# Side-chain preferences at the interface between a minibinder and ZapA

A phenylalanine projects from a helix of the cell division protein ZapA, from Alphaproteobacteria, into a largely hydrophobic site made of helices, strands and an N-terminal loop. A 90-residue minibinder was modelled against this site, with its first helix beside the loop, its second along the target's C-terminal helix, and its third across the phenylalanine and the strands. Every structure here was predicted, and every verdict on binding was computed from those structures rather than measured.

Target sequence: MTDKNLPAFEGIGQVEVDFLGQRIVIGCIEGEEEKTLRLAKRFEIDAGEVTKAVSAEIEPIQAMLMAGILTYEQLEEAEAGHGNGVD

Starting binder sequence: SSLTIDYVIKTIEFFKGKTERAIKEDKNISKETLFLYELIISQYNTKLDFLYKQKKKGIEDQEILDAIFFNAQLLHQAFDLAKEKDKKNQ

Co-folded model of the target and the binder:
């Protein structure tokens, strides 16, 4: 991901991520590269669990899609369970 | 600095527009690639619907924004890879 592939934003940078054997470049806020790498690892684990469940190798494209679907559902469920939480 | 909900929305709309344009402009797109593009657009729409609702409520949860921003970029990478693979097969 270059600045040409992202809308302008003050302090946007890039980090290289290994995602299920695919080396990709992800935009992130400068100084938040470690957080972005932790997110990548978390999504990679979720996608890897799906791959094991189907007992077949899936292409990186499909793994990226599956990670996105699963993670969004988890975030929406977490939001519904939070309510207007304290702390 | 941190991500704003407006920037994440703008980014996803930008990615979605690129995928929609590729469908419109590629007259030789394979059925498999078209299916992948439509699935990617569906995921963008789901994320945008969620974000529009959060913005209307005045909610900006940074952890959720970070996750959605990362994931939208994964979807865009999937689009780029699918496009390159299909181009080679045409």
């Amino acid at each position: 991901m270059t600045d040409k592939n992202l809308p302008a934003f003050e302090g946007i940078g890039q980090v290289e991520v290994d995602f299920l054997g695919q080396r990709i470049v992800i935009g992130c806020i400068e100084g938040e590269e470690e957080k972005t790498l932790r997110l990548a690892k978390r999504f990679e684990i979720d996608a890897g669990e799906v791959t094991k469940a189907v007992s077949a190798e899936i292409e990186p494209i499909q793994a990226m899609l599956m990670a996105g679907i699963l993670t969004y559902e988890q975030l929406e469920e977490a939001e519904a369970g939070h309510g207007n939480g304290v702390d | 600095s941190s991500l704003t909900i407006d920037y994440v929305i703008k980014t996803i709309e930008f990615f979605k527009g690129k995928t929609e344009r590729a469908i419109k402009e590629d007259k030789n797109i394979s059925k498999e690639t078209l299916f992948l593009y439509e699935l990617i657009i569906s995921q963008y729409n789901t994320k945008l619907d969620f974000l529009y609702k959060q913005k209307k409520k005045g909610i900006e949860d940074q952890e959720i924004l970070d996750a959605i921003f990362f994931n939208a970029q994964l979807l865009h990478q999937a689009f780029d890879l699918a496009k390159e693979k299909d181009k080679k097969n045409q």

Each candidate was made from the best design up to that point, called the parent sequence, and was compared with it. All edits were in the binder.

## The third helix and the target's strands

The first candidate carried D66Q/Q73Y. Binder D66 had formed a salt bridge with target K35 while lying near the like charge of target E32, and binder Q73 had rested on target I26 and G27, hydrogen-bonding to the G27 backbone. From what the model said, the pair likely diminished binding greatly. No reliable complex emerged. Tyrosine may have been too bulky to replace an amide against the strand, although removing the salt bridge could also have mattered.

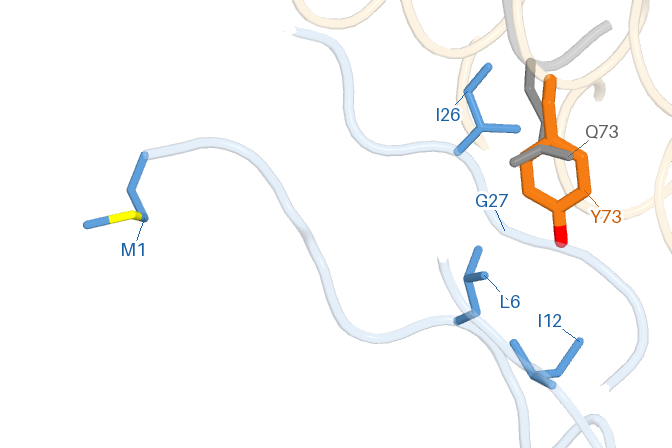
Q73Y near target I26 and G27, with the old side chain in gray, the new one in orange and target residues in blue. These views use one predicted model apiece and draw its polar contacts as dashes; the discussion ignores those that don't recur across predictions.

L3F/F70W enlarged binder L3, which had touched target I29, and binder F70, which had sat among target I26, T36, L39, A40 and F43, the site's helical phenylalanine. Versus the parent sequence, this candidate was predicted to bind far worse. Its placement was uncertain, perhaps because a pocket that accommodated a phenyl ring had no room for an indole.

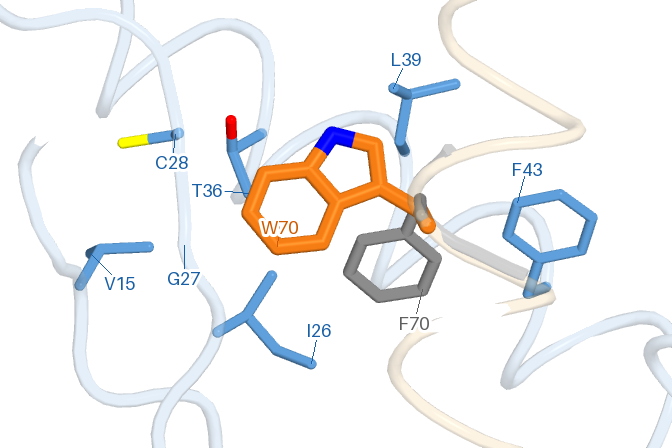
F70W, overlaid on the parent's pose, among target I26, T36, L39 and F43.

In F69V/L81V, valine replaced binder F69, which had met target L6 and I12, and binder L81, which had met target Q22, I61 and M64. When these edits were put into the binder, predicted affinity fell sharply. The model found no convincing arrangement of the chains. Valine is short and a poor helix former, so lost reach and a less stable helix were both plausible causes.

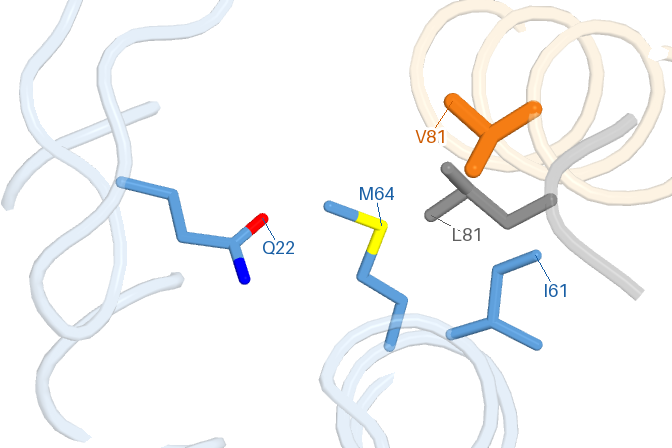
L81V beside target Q22, I61 and M64.

## The rim and the target's N-terminal loop

K18R/Q54R altered the rim, where binder K18 had grazed target K4 and N5 and binder Q54 had lacked a regular partner. According to the model, the edits likely had no appreciable effect on binding, and they were not kept. The arginines only brushed target K4 and E79, respectively, and probably remained mostly in solvent.

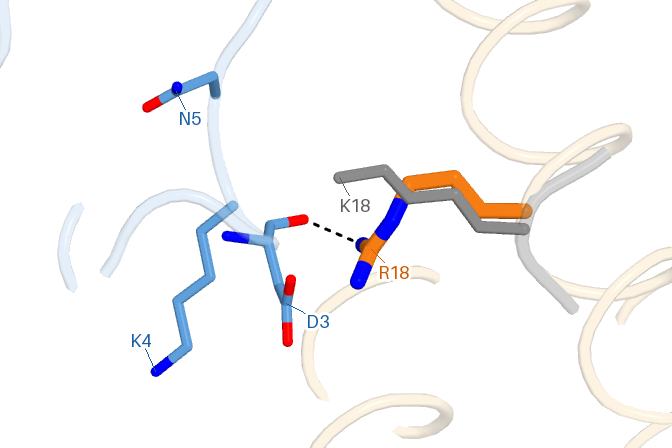
K18R near target D3, K4 and N5.

T11W/F14E changed two residues of the binder's first helix that had lain against target P7, with F14 also reaching target N5. Relative to the parent sequence, the candidate was expected to bind worse. Binder W11 only skimmed target N5 and L6, binder E14 made no lasting contact, and binder Y7 and K10 lost their hold on target P7. Adding bulk at one position while removing a ring from the other may have dislodged the loop.

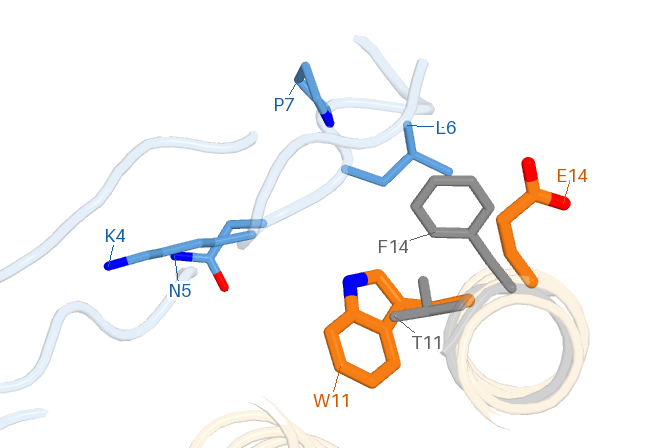
T11W and F14E alongside target N5, L6 and P7.

K10D/F69Y reversed the charge of binder K10, a neighbour of target P7, and added a hydroxyl to binder F69, which had contacted target L6 and I12. With these edits in the binder, computed affinity held, and the parent sequence stayed in place. Binder D10 scarcely reached the proline and Y69 shifted to target G27, while binder Y7 and I64 picked up target I12 and A78, respectively. The gains and losses may have balanced.

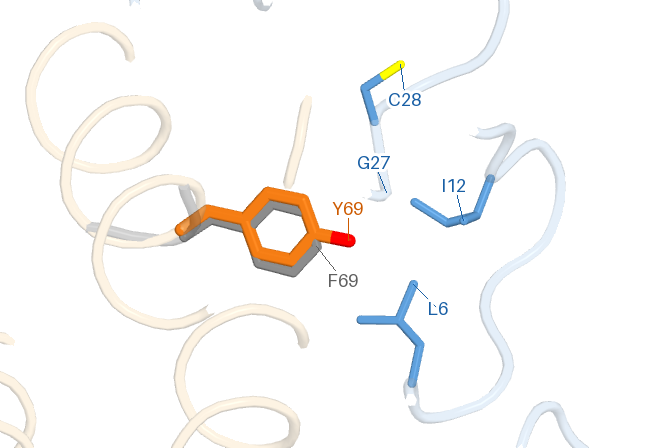
F69Y among target L6, I12, G27 and C28.

Next came Y7K/I64L/L81F. Binder Y7 had lain on target P7 and F9 and hydrogen-bonded to the P7 backbone, binder I64 had grazed target L75, and binder L81 had covered target Q22, I61 and M64. The model indicated that the combination likely diminished binding. Binder L64 settled against target L75, but binder K7 kept only target F9, binder K10 left target P7, and binder F81 lacked the contact with target Q22. A looser grip on the loop was again a possible cause.

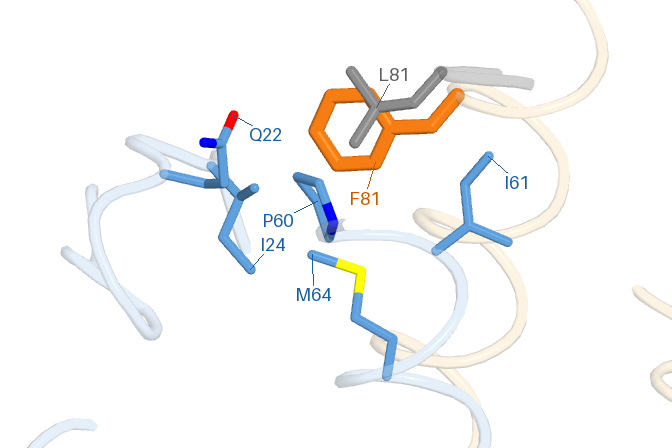
L81F near target Q22, I61 and M64.

Y7F/Q73A removed the hydroxyl of binder Y7 and the amide of binder Q73, residues that had bonded to the target backbone at P7 and G27. Against the parent sequence, predicted binding was far worse. No dependable pose was obtained. The loss of those hydrogen bonds offered a likely reason, though the two edits could not be weighed separately.

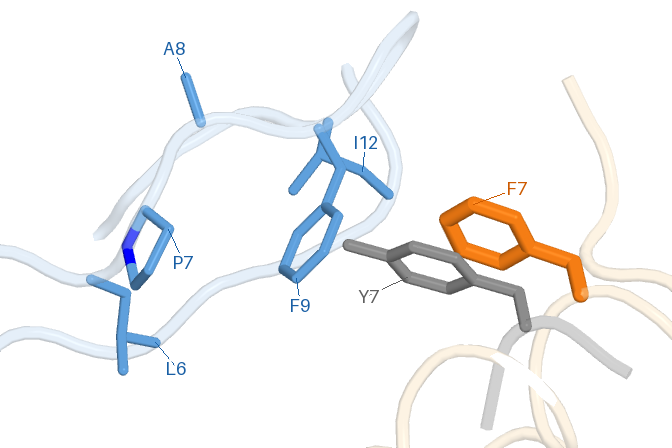
Y7F beside target P7, F9 and I12.

## The centre of the site around target F43

F70K/Q77F replaced binder F70, which had filled the pocket beside target F43, and binder Q77, which had touched target I24 and M64 and bonded to the backbone of target V25. Once these edits were introduced, modelled affinity dropped steeply. The binder could not be placed with confidence. Burying a charge in a nonpolar pocket is costly, and a phenyl ring cannot replace an amide's hydrogen bond, so either edit might have sufficed.

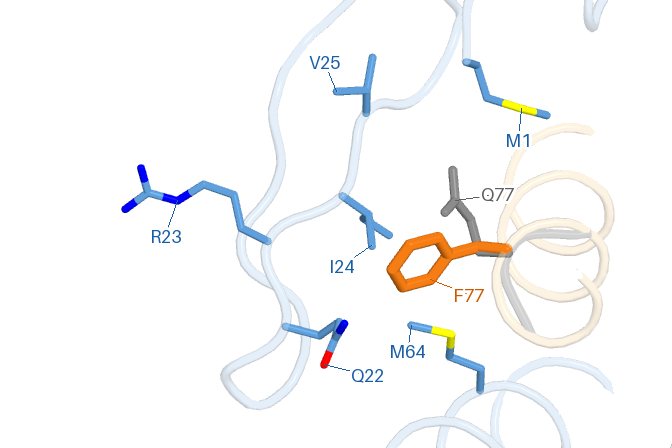
Q77F, overlaid on the parent's pose, near target I24, V25 and M64.

T46V/A67K involved binder T46, which had leaned on target Y72, and binder A67, which had faced target F43. From what the model said, the pair likely weakened binding severely. With no trustworthy complex, contacts could not explain the result. Repulsion between the lysine and nearby target R42 was one possibility, and loss of the threonine hydroxyl another.

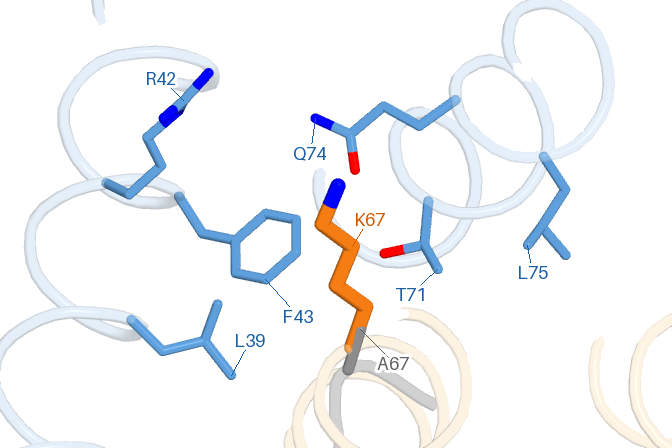
A67K among target L39, R42, F43 and Q74.

A67E/N71H changed the same alanine beside target F43, together with binder N71, which had only skimmed target F43, A67 and G68. Versus the parent sequence, this candidate was predicted to bind better, and it became the new parent. Binder H71 lay against target F43 and G68 and hydrogen-bonded to the backbone of target M64 and G68, whereas binder E67 made only glancing contacts. Binder L74 also reached target F43, and binder Q43 exchanged its contact with target I69 for a bond to the backbone of target L65. The histidine ring seemed to fill an underused space, although neither edit was tested alone.

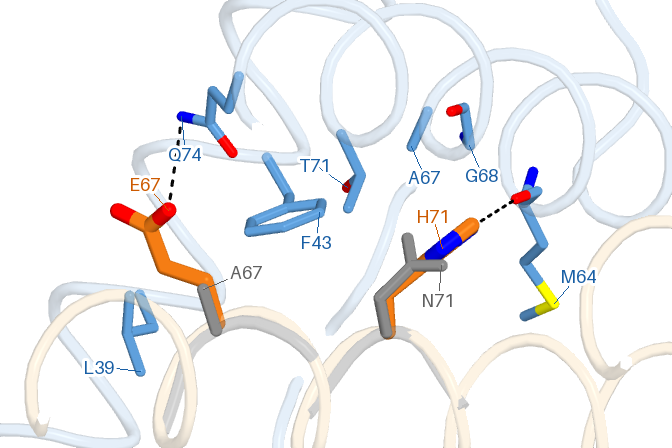
A67E and N71H near target F43, M64, G68 and Q74.

## The target's C-terminal helix and flanking contacts

Q43Y/F50K altered the binder's second helix, where Q43 now bonded to target L65 and F50 rested on target L75 and A78. When both edits were put into the binder, predicted affinity fell a long way. The pose became unreliable. Tyrosine may have crowded the space between the helices, and lysine was presumably a poor cover for a nonpolar patch.

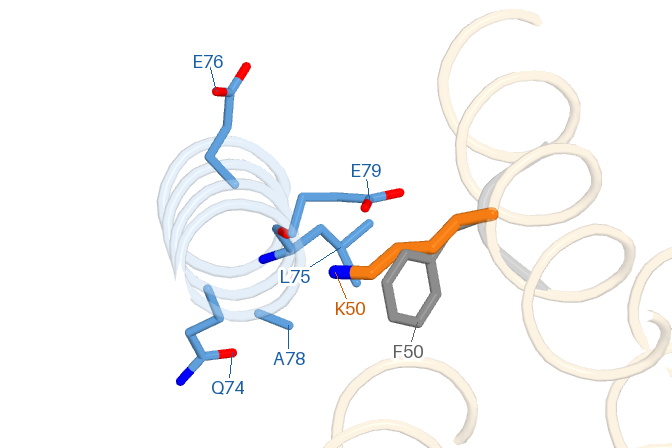
F50K, overlaid on the parent's pose, beside target L75, A78 and E79.

In K18A/K53L/H71Q, the replaced binder residues were K18, which had no steady partner, K53, which had grazed target E79, and H71, which had engaged target F43, M64 and G68. The model suggested that these edits likely diminished binding. Binder Q71 still touched target F43 and G68, but bonded to target T71 in place of the backbone at M64 and G68. Among other shifts, binder F50 lost target A78 and binder F70 lost target T36. Since both lysines were peripheral, the exchange of a ring for a flexible amide was the likeliest cause.

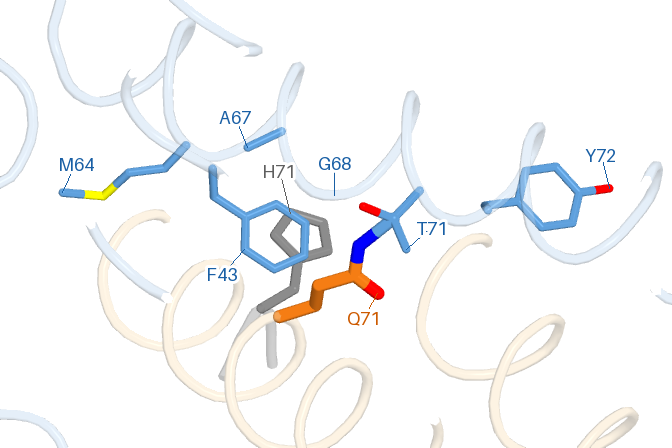
H71Q among target F43, M64, G68 and T71.

Y7V/Q43M put nonpolar side chains in place of binder Y7 and Q43, which had hydrogen-bonded to the target backbone at P7 and L65. Compared with the parent sequence, the candidate was expected to bind far worse. No credible binding mode remained. Neither new side chain could donate those bonds, and valine probably could not span target P7 and F9 as the ring had.

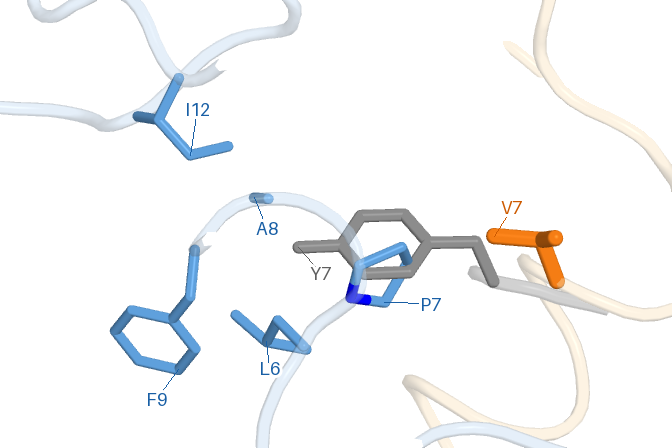
Y7V near target P7, F9 and I12.

F50L/K57N/H71Y changed binder F50, on target L75 and A78, binder K57, at the fringe of target E79, and binder H71, against target F43 and G68. With the edits in place, computed affinity held about level, and they were not carried forward. Binder Y71 preserved the contacts with target F43 and G68 and bonded to the backbone of target L65, which binder Q43 released. Binder L50 only brushed the target, and N57 made no regular contact. The result suggested that another ring bearing a hydrogen-bond donor could stand in for histidine.

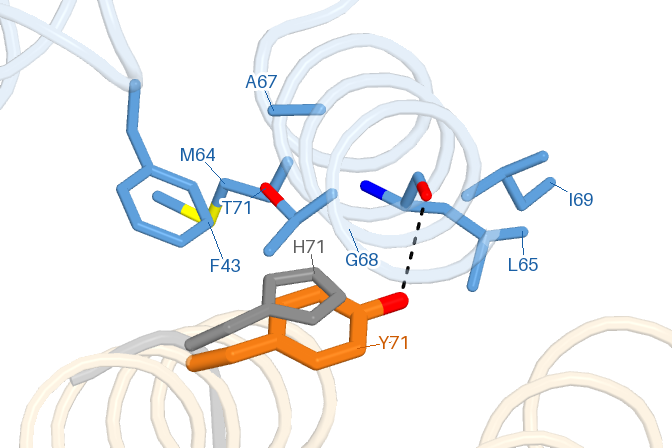
H71Y beside target F43, L65 and G68.

K47L/Q77N replaced binder K47, which had lacked a stable contact, and shortened binder Q77, which had touched target I24 and M64 and bonded to target V25. From what the model said, the pair likely enhanced binding, and it was adopted into the parent sequence. Binder L47 met target Y72, which also gained a hydrogen bond with binder Q43 and a contact with binder H71, although the histidine lost its bond to target M64. Binder N77 retained target I24 and the V25 backbone bond. The benefit plausibly came from enclosing the target's tyrosine while keeping an amide on the strand.

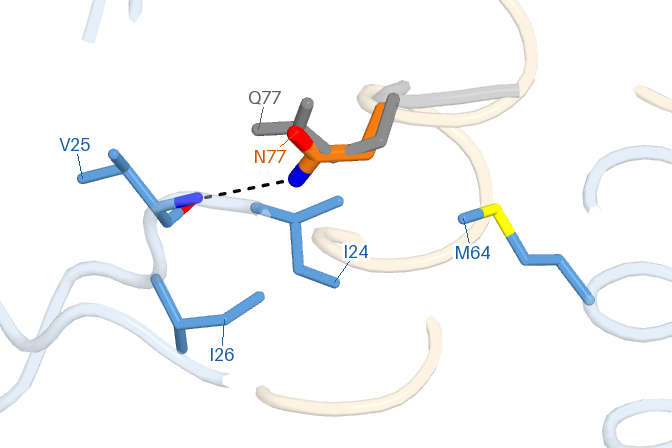
Q77N near target I24, V25 and M64.

F14Y/A78M/L81M edited binder F14, on target N5 and P7, binder A78, on target M64, and binder L81, on target Q22, I61 and M64. Versus the parent sequence, modelled binding was worse. Binder M78 reached target I61, M64 and L65, but binder M81 lost target I61, binder Y14 lost target N5, and binder Q43 parted from target Y72. The added bulk at position 78 may have shifted the helices, gaining local contacts at the expense of distant ones.

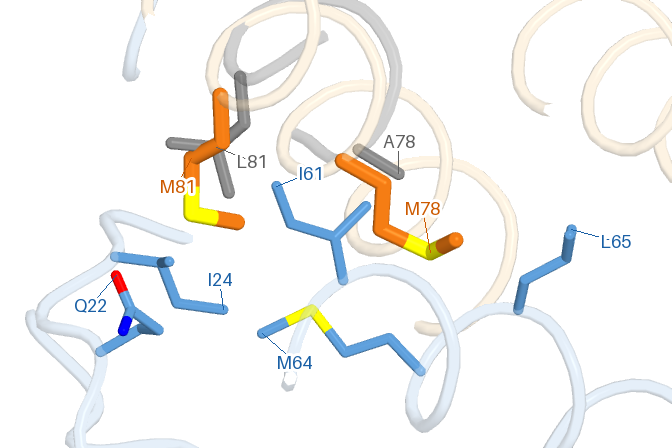
A78M and L81M beside target Q22, I61, M64 and L65.

K18T/E67L/L75V replaced binder K18 and E67, which in the current parent had formed salt bridges with target D3 and R42, and binder L75, which had only grazed target L65. When these edits were put into the binder, predicted affinity rose, and all three were kept. Binder L67 nestled against target F43, L70 and Q74, binder V75 and A78 met target L65, and binder H71 gained a bond to target T71. Binder T18 had no consistent partner. Closer nonpolar packing apparently outweighed the lost salt bridges, which often contribute little when exposed to water.

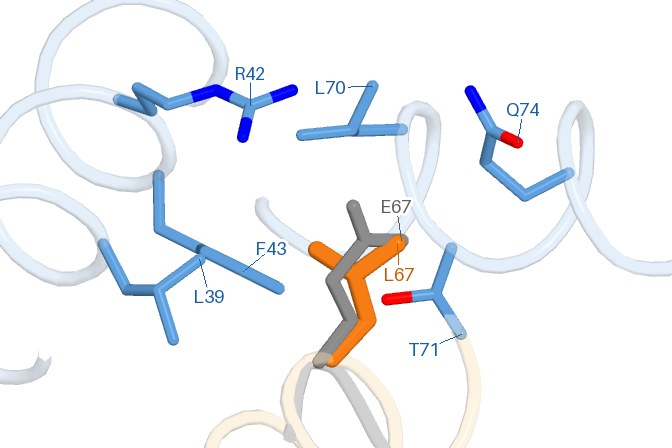
E67L among target R42, F43, L70 and Q74.

## The interface as a whole

The best design carried K18T/K47L/A67L/N71H/L75V/Q77N relative to the start. It was predicted to bind far better than the starting design, and its interface was modelled with confidence.

Final binder sequence: SSLTIDYVIKTIEFFKGTTERAIKEDKNISKETLFLYELIISQYNTLLDFLYKQKKKGIEDQEILDLIFFHAQLVHNAFDLAKEKDKKNQ

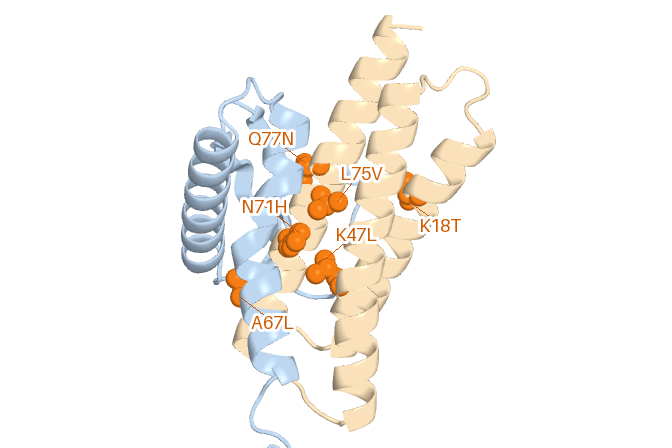
The whole final complex, with the target in pale blue, the binder in pale orange and side chains that differ from the start as orange spheres.

Because edits always came in groups, the preferences of single positions remained inferences. The predictions favored a hydrophobic centre on the binder's third helix, with F70 in the pocket between target I26 and F43, leucine at 67, and a hydrogen-bonding ring such as histidine or tyrosine at 71. Around that centre they favored an aromatic residue at 69, compact side chains at 75 and 78, and leucine at 81. On the second helix, nonpolar residues at 47 and 50 suited the target's C-terminal helix, although binder L47 was not among the final design's firm contacts.

The predictions also favored polar groups facing the target backbone: binder Y7 at target P7, with binder F14 packed alongside, binder Q43 at target L65, binder Q73 at target G27, and an amide at binder position 77 for target V25. Rim positions 10, 18, 54 and 57 of the binder appeared permissive. The changes to avoid, as far as the model could show, were replacing those backbone partners with dissimilar side chains, enlarging or charging F70, crowding positions 11 and 78, and placing lysine at 50 or 67.